Nanobody mutations at the surface of a YolD-like protein

The nanobody covers a patch of a YolD-like protein from Bacillaceae where strands present nonpolar side chains among acidic ones, next to a loop and its flanking helices.

Target sequence: MEKLQRGNKLWEMKFVLPEHTAALKQWREAQDKISKPTLDEQELMEIGHVVMDSLKHELEVNVIYWEDGDFCEVVGVVERVDRYEKYIKLRTEDDILTIKVDCLMSVERV

Starting nanobody: QVQLVESGGGLVQAGGSLRLSCVVSGSISGTYVLGWYRQAPGKQRELVAAIIGLGTRAYVDSVKGRFTISKDNAKKTVYLQMNSLKPEDTADYFCNLLILGENRERVWGQGTQVTVSS

All structures and outcomes here come from computation, and none from measurement. Numbering is sequential along each chain, with no antibody scheme, and residues belong to the binder unless marked as the target's.

At the start, V33, I52, L98 and L100 gather around target F71. CDR2 also reaches the target's loop at P37 to L39, while CDR3 arginines pair with target D70. Each design modifies the incumbent, the best sequence so far.

1. Q: Is A58D predicted to improve or worsen binding? A: It worsens it greatly. In CDR2, A58 rests against target P37, and with aspartate no reliable pose emerges. A charge probably sits badly against that nonpolar ring.

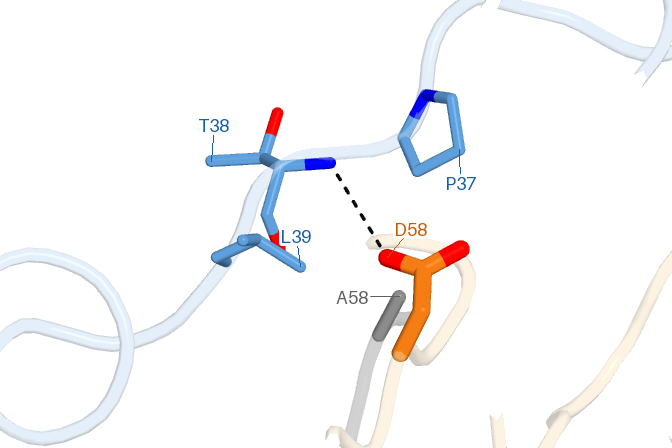
A58D beside target P37, T38 and L39, with the old side chain gray, the new one orange and the target's residues blue. These views use one predicted model apiece and draw its polar contacts as dashes; some don't hold up in repeat predictions, and the text doesn't count them.

2. Q: What is the computed verdict on L54I: a help, a hindrance, or neither? A: Neither, really, so the incumbent stays. Isoleucine at this CDR2 position still touches target E108 but lacks leucine's backbone hydrogen bond to it, a bond that appears dispensable.

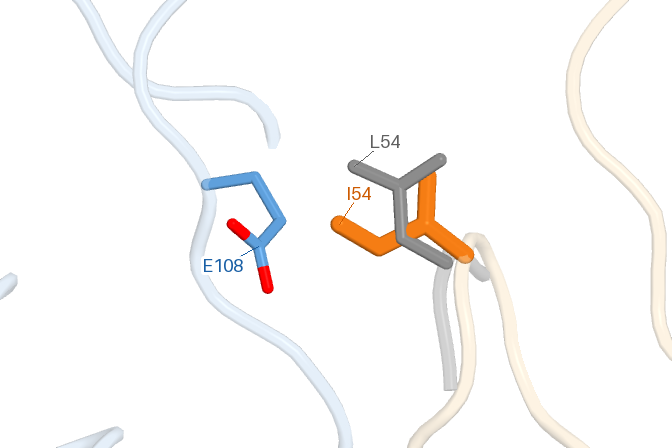
L54I beside target E108.

3. Q: Would the R57H+A58M variant be expected to lose grip? A: Yes, its grip would loosen sharply. Histidine keeps the CDR2 backbone bond to target E43 but gives up arginine's salt bridge. Methionine reaches beyond target P37 to target F71 and M105, while T56 loses hold of that same M105. Lost charge, crowding or both could be responsible.

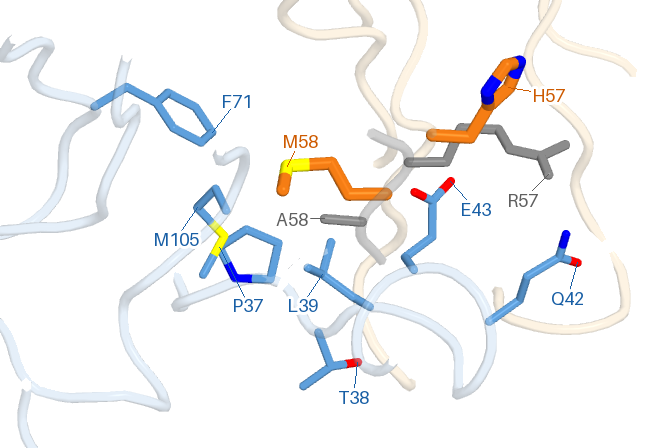
R57H+A58M with target P37, E43, F71 and M105.

4. Q: With L100A, does the modelled binder become less sticky? A: Yes, far less sticky. L100 in CDR3 lies across target I64, F71 and E73, and the alanine variant cannot be placed with confidence. A methyl group is probably too small to cover this strand surface.

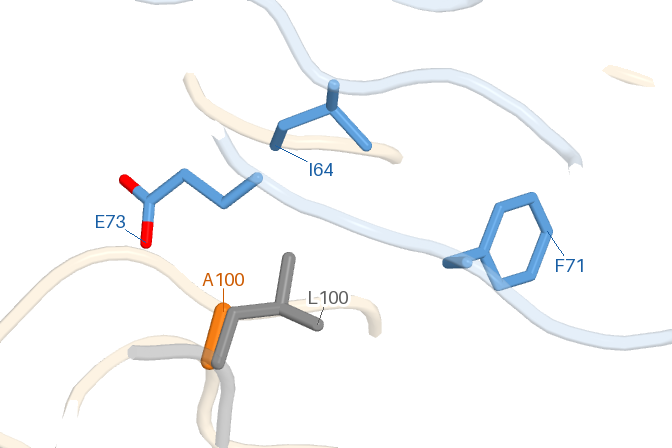
L100A with target I64, F71 and E73.

5. Q: Does Y59F improve or worsen predicted binding? A: Neither; it looks neutral and is not kept. This CDR2 residue bonds backbone to backbone with target T38 in both versions, so the tyrosine hydroxyl seems unnecessary. R106 gains a salt bridge to target D32 without evident benefit.

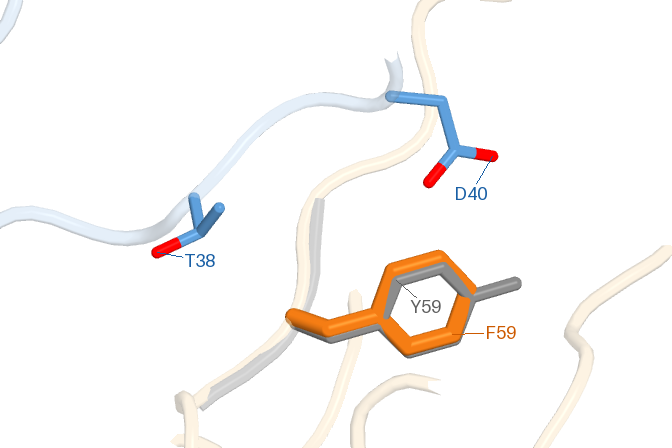
Y59F near target T38 and D40.

6. Q: Is R106N a predicted help, a hindrance, or neither? A: A hindrance. R106 in CDR3 forms a salt bridge with target D70, whereas the shorter, neutral asparagine finds no lasting partner. Losing that charge pair is a likely cause, though the framework also shifts, with Y37 and L47 leaving target I34.

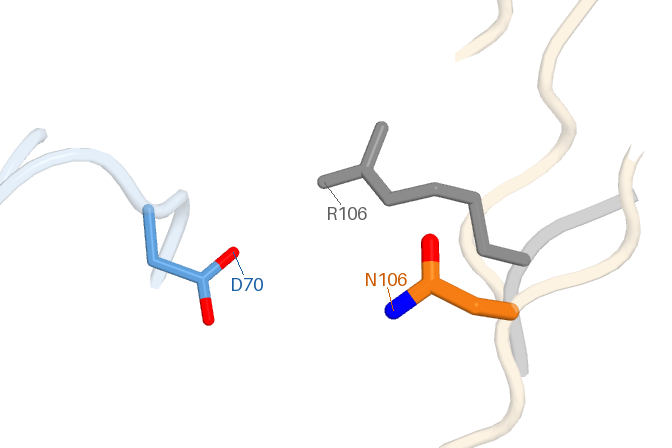
R106N near target D70.

7. Q: If A58Q were made, would it be expected to lose grip? A: Yes, by a wide margin. Glutamine keeps alanine's contact with target P37, adds target L39 and M105, and bonds to the latter's backbone. However, Y37 and L47 lose target I34, and T56 loses target L39. A larger residue here seems to make its contacts at its neighbours' expense.

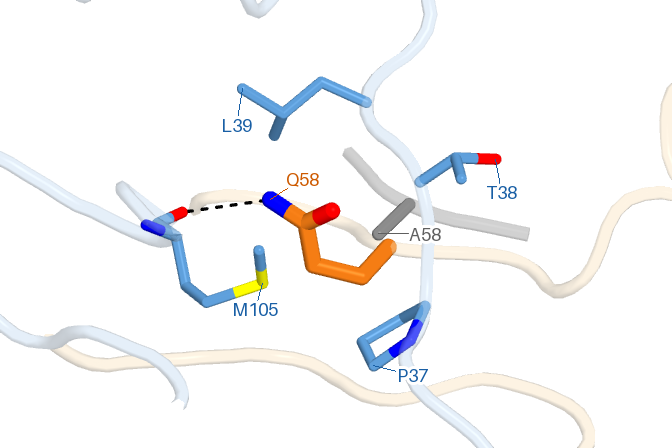
A58Q among target P37, T38, L39 and M105.

8. Q: Does L54F make the modelled binder less sticky? A: No, it is about equally sticky, and leucine stays. The ring still leans on target E108, although the backbone bond to it disappears, as does the salt bridge from R57 to target E43. Position 54 appears to accept several nonpolar shapes.

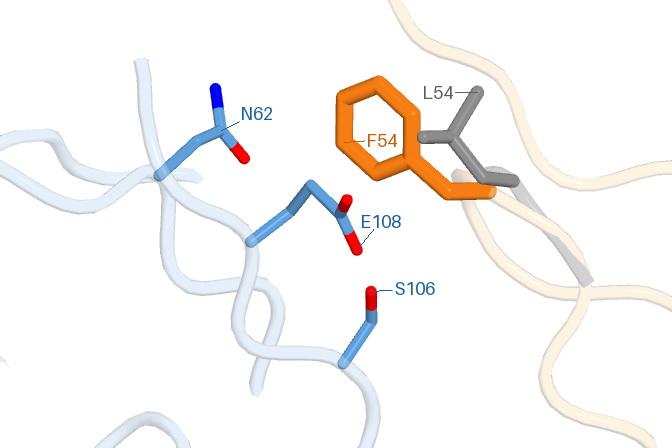
L54F with target N62, S106 and E108.

9. Q: Is binding predicted to improve or worsen with Y59I? A: It worsens. The backbone bond to target T38 survives, but T56 loses target M105 and K64 loses its bond to the backbone of target L39. Unlike tyrosine or phenylalanine, isoleucine branches close to the backbone, which may disturb this stretch of CDR2.

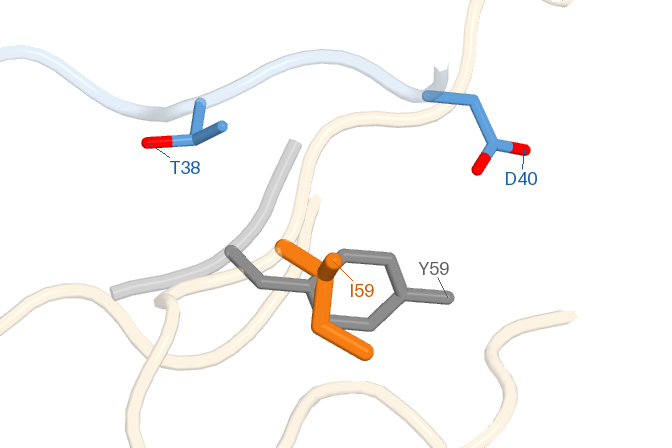
Y59I near target T38 and D40.

10. Q: Does L100R help or hinder computed binding, or neither? A: It hinders it severely. Arginine forms a salt bridge with target E73 but abandons leucine's contacts with target I64 and F71. L98 also comes off target F71, and G101 loses its backbone bond to target E73. A charge pair seems a poor replacement for nonpolar cover here.

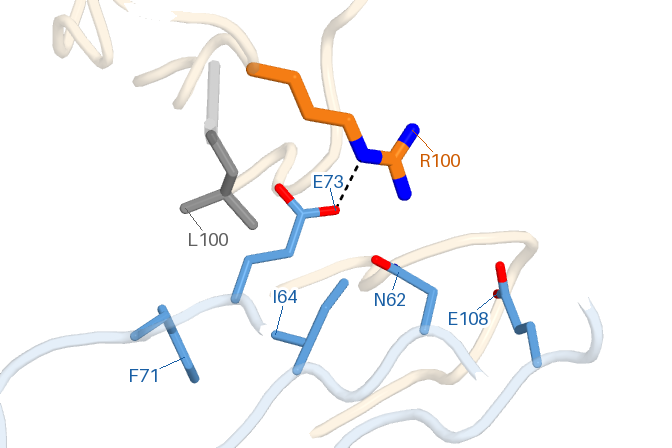
L100R with target I64, F71 and E73.

11. Q: Would G55L loosen the predicted grip? A: No, it stays about the same, and glycine remains. Either residue at this CDR2 position only grazes target E43 and E108, so the added nonpolar bulk probably finds little to rest against.

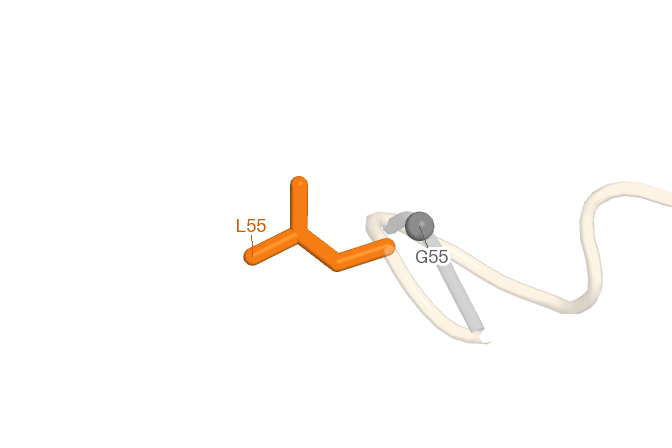
G55L, with no target residue near enough to draw.

12. Q: With L100M, is the binder expected to be less sticky? A: No, about equally sticky, leaving the incumbent in place. Methionine keeps contact with target F71 and E73 and trades target I64 for C72. Unlike alanine or arginine, it offers nonpolar bulk much like leucine's, which plausibly suffices.

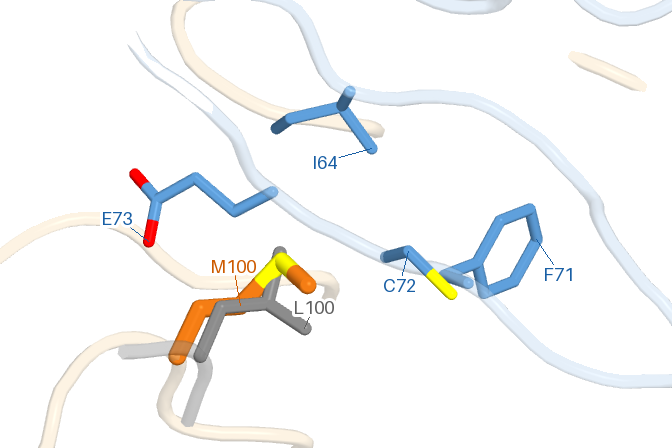
L100M with target I64, F71, C72 and E73.

13. Q: Does Y59R improve or worsen modelled binding? A: It improves it, and this design becomes the incumbent. Arginine retains tyrosine's backbone pairing with target T38, adds further hydrogen bonding to it and forms a salt bridge with target D40. Reaching that acidic loop residue likely outweighs K64's lost bond to target L39.

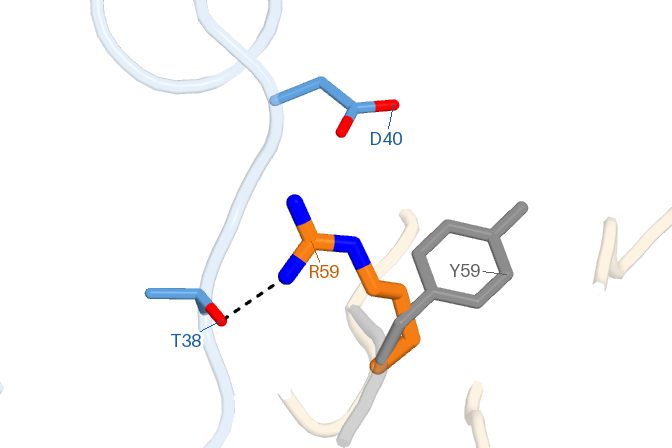
Y59R near target T38 and D40.

14. Q: What is the predicted verdict on L98D+L100F: help, hindrance, or neither? A: A help, and both CDR3 mutations join Y59R in the incumbent. F100 covers target I64, F71 and E73 as leucine does, and adds target C72. D98 gives up leucine's contact with target F71 and sits near the like charge of target D70. The salt bridge from R45 to target D32 and the bond from G101 to target E73 also go. The broad ring may outweigh these costs, but neither mutation is tested alone, so credit cannot be assigned.

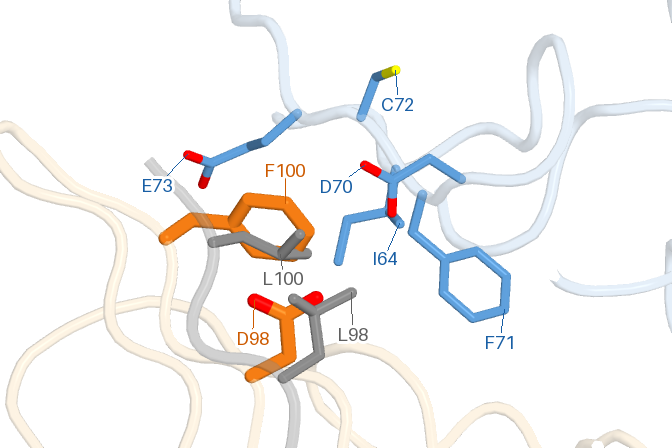
L98D+L100F with target I64, D70, F71, C72 and E73.

15. Q: Would the G101A+R106L variant be expected to lose grip? A: Yes, a great deal. In CDR3, G101 only brushes target E73, while R106 pairs with target D70, and neither replacement holds a steady contact. T31 also loses its hydrogen bond to target E73. The missing salt bridge echoes R106N, but alanine may also restrict the loop.

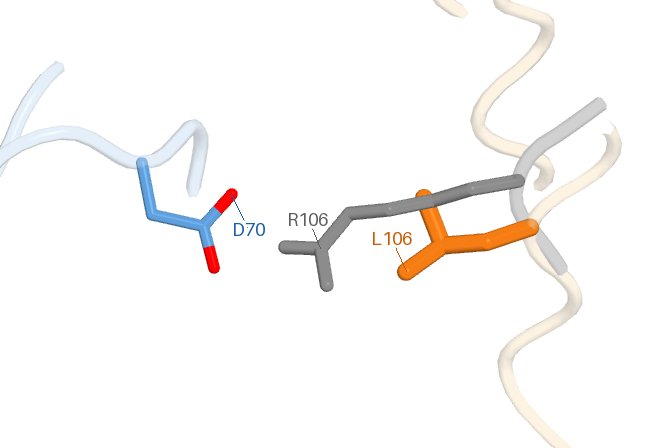
R106L near target D70.

16. Q: With R104I, does the modelled binder become less sticky? A: Yes, much less. R104 in CDR3 makes a salt bridge to target D70 and a hydrogen bond to the backbone of target F71. The isoleucine side chain can make neither, which likely explains the drop. R59 also loses some of its bonding to target T38.

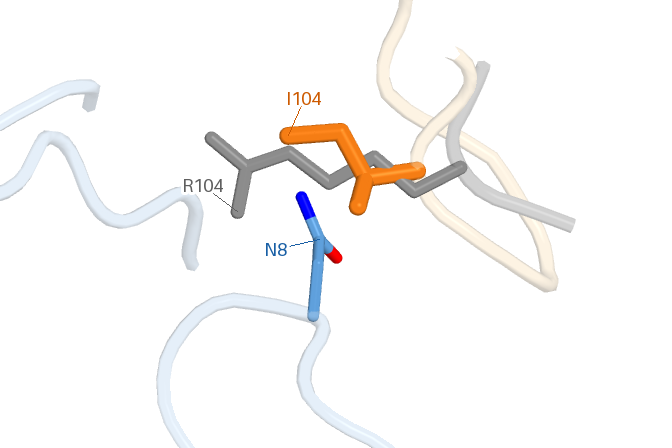
R104I with target N8, the old binder overlaid on the new pose.

17. Q: Is G55S predicted to improve or worsen binding? A: It improves it, and serine is kept. Glycine skims target E43, and serine does no more than skim target E43 and E108. Elsewhere, R59 exchanges some hydrogen bonding with target T38 for packing, and L54 stops resting against target E108. These contacts do not explain the gain.

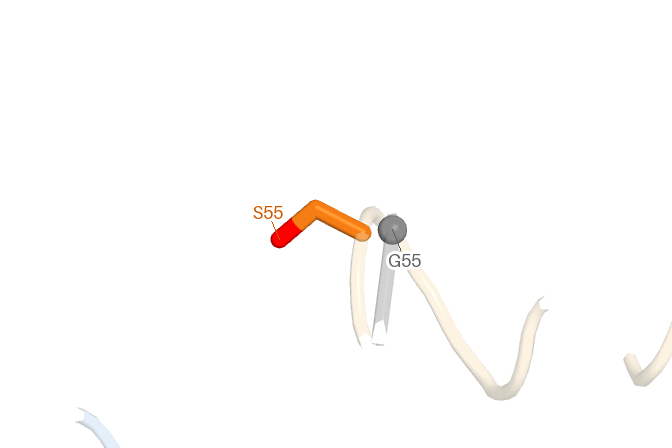
G55S, with no target residue near enough to draw.

The best design overall is G55S+Y59R+L98D+L100F. It has a confidently modelled interface and is predicted to bind far better than the starting nanobody.

Final sequence: QVQLVESGGGLVQAGGSLRLSCVVSGSISGTYVLGWYRQAPGKQRELVAAIIGLSTRARVDSVKGRFTISKDNAKKTVYLQMNSLKPEDTADYFCNLDIFGENRERVWGQGTQVTVSS

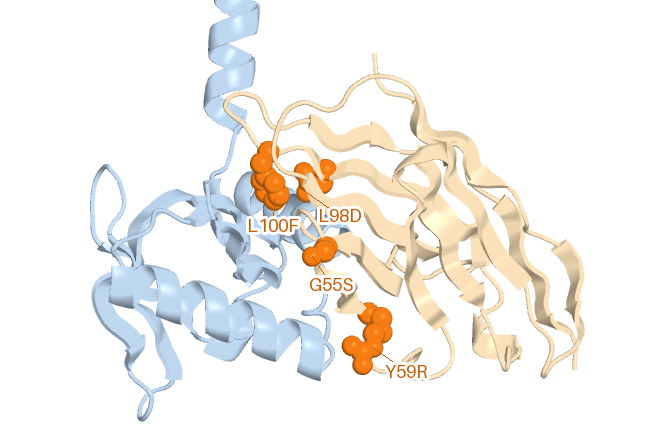
The final complex, with the target pale blue, the binder pale orange and the side chains of G55S+Y59R+L98D+L100F as orange spheres.

Against this target, the predictions favor a nonpolar centre bordered by positive charge. V33, L47, I52 and position 100 cover the patch around target I64 and F71. Position 100 does best with a sizeable nonpolar side chain: leucine and methionine serve, and phenylalanine comes out ahead when paired with D98. Arginines at 104 and 106 engage target D70, and one at 59 reaches target D40 while its backbone pairs with target T38. R57 meets target E43, though its own contribution is not isolated.

The predictions also favor a small alanine at 58 against target P37 and, for unclear reasons, serine at 55, while position 54 tolerates different nonpolar shapes. They argue against bulk or negative charge at 58, isoleucine at 59, a tiny or charged side chain at 100, and removing either arginine that faces target D70.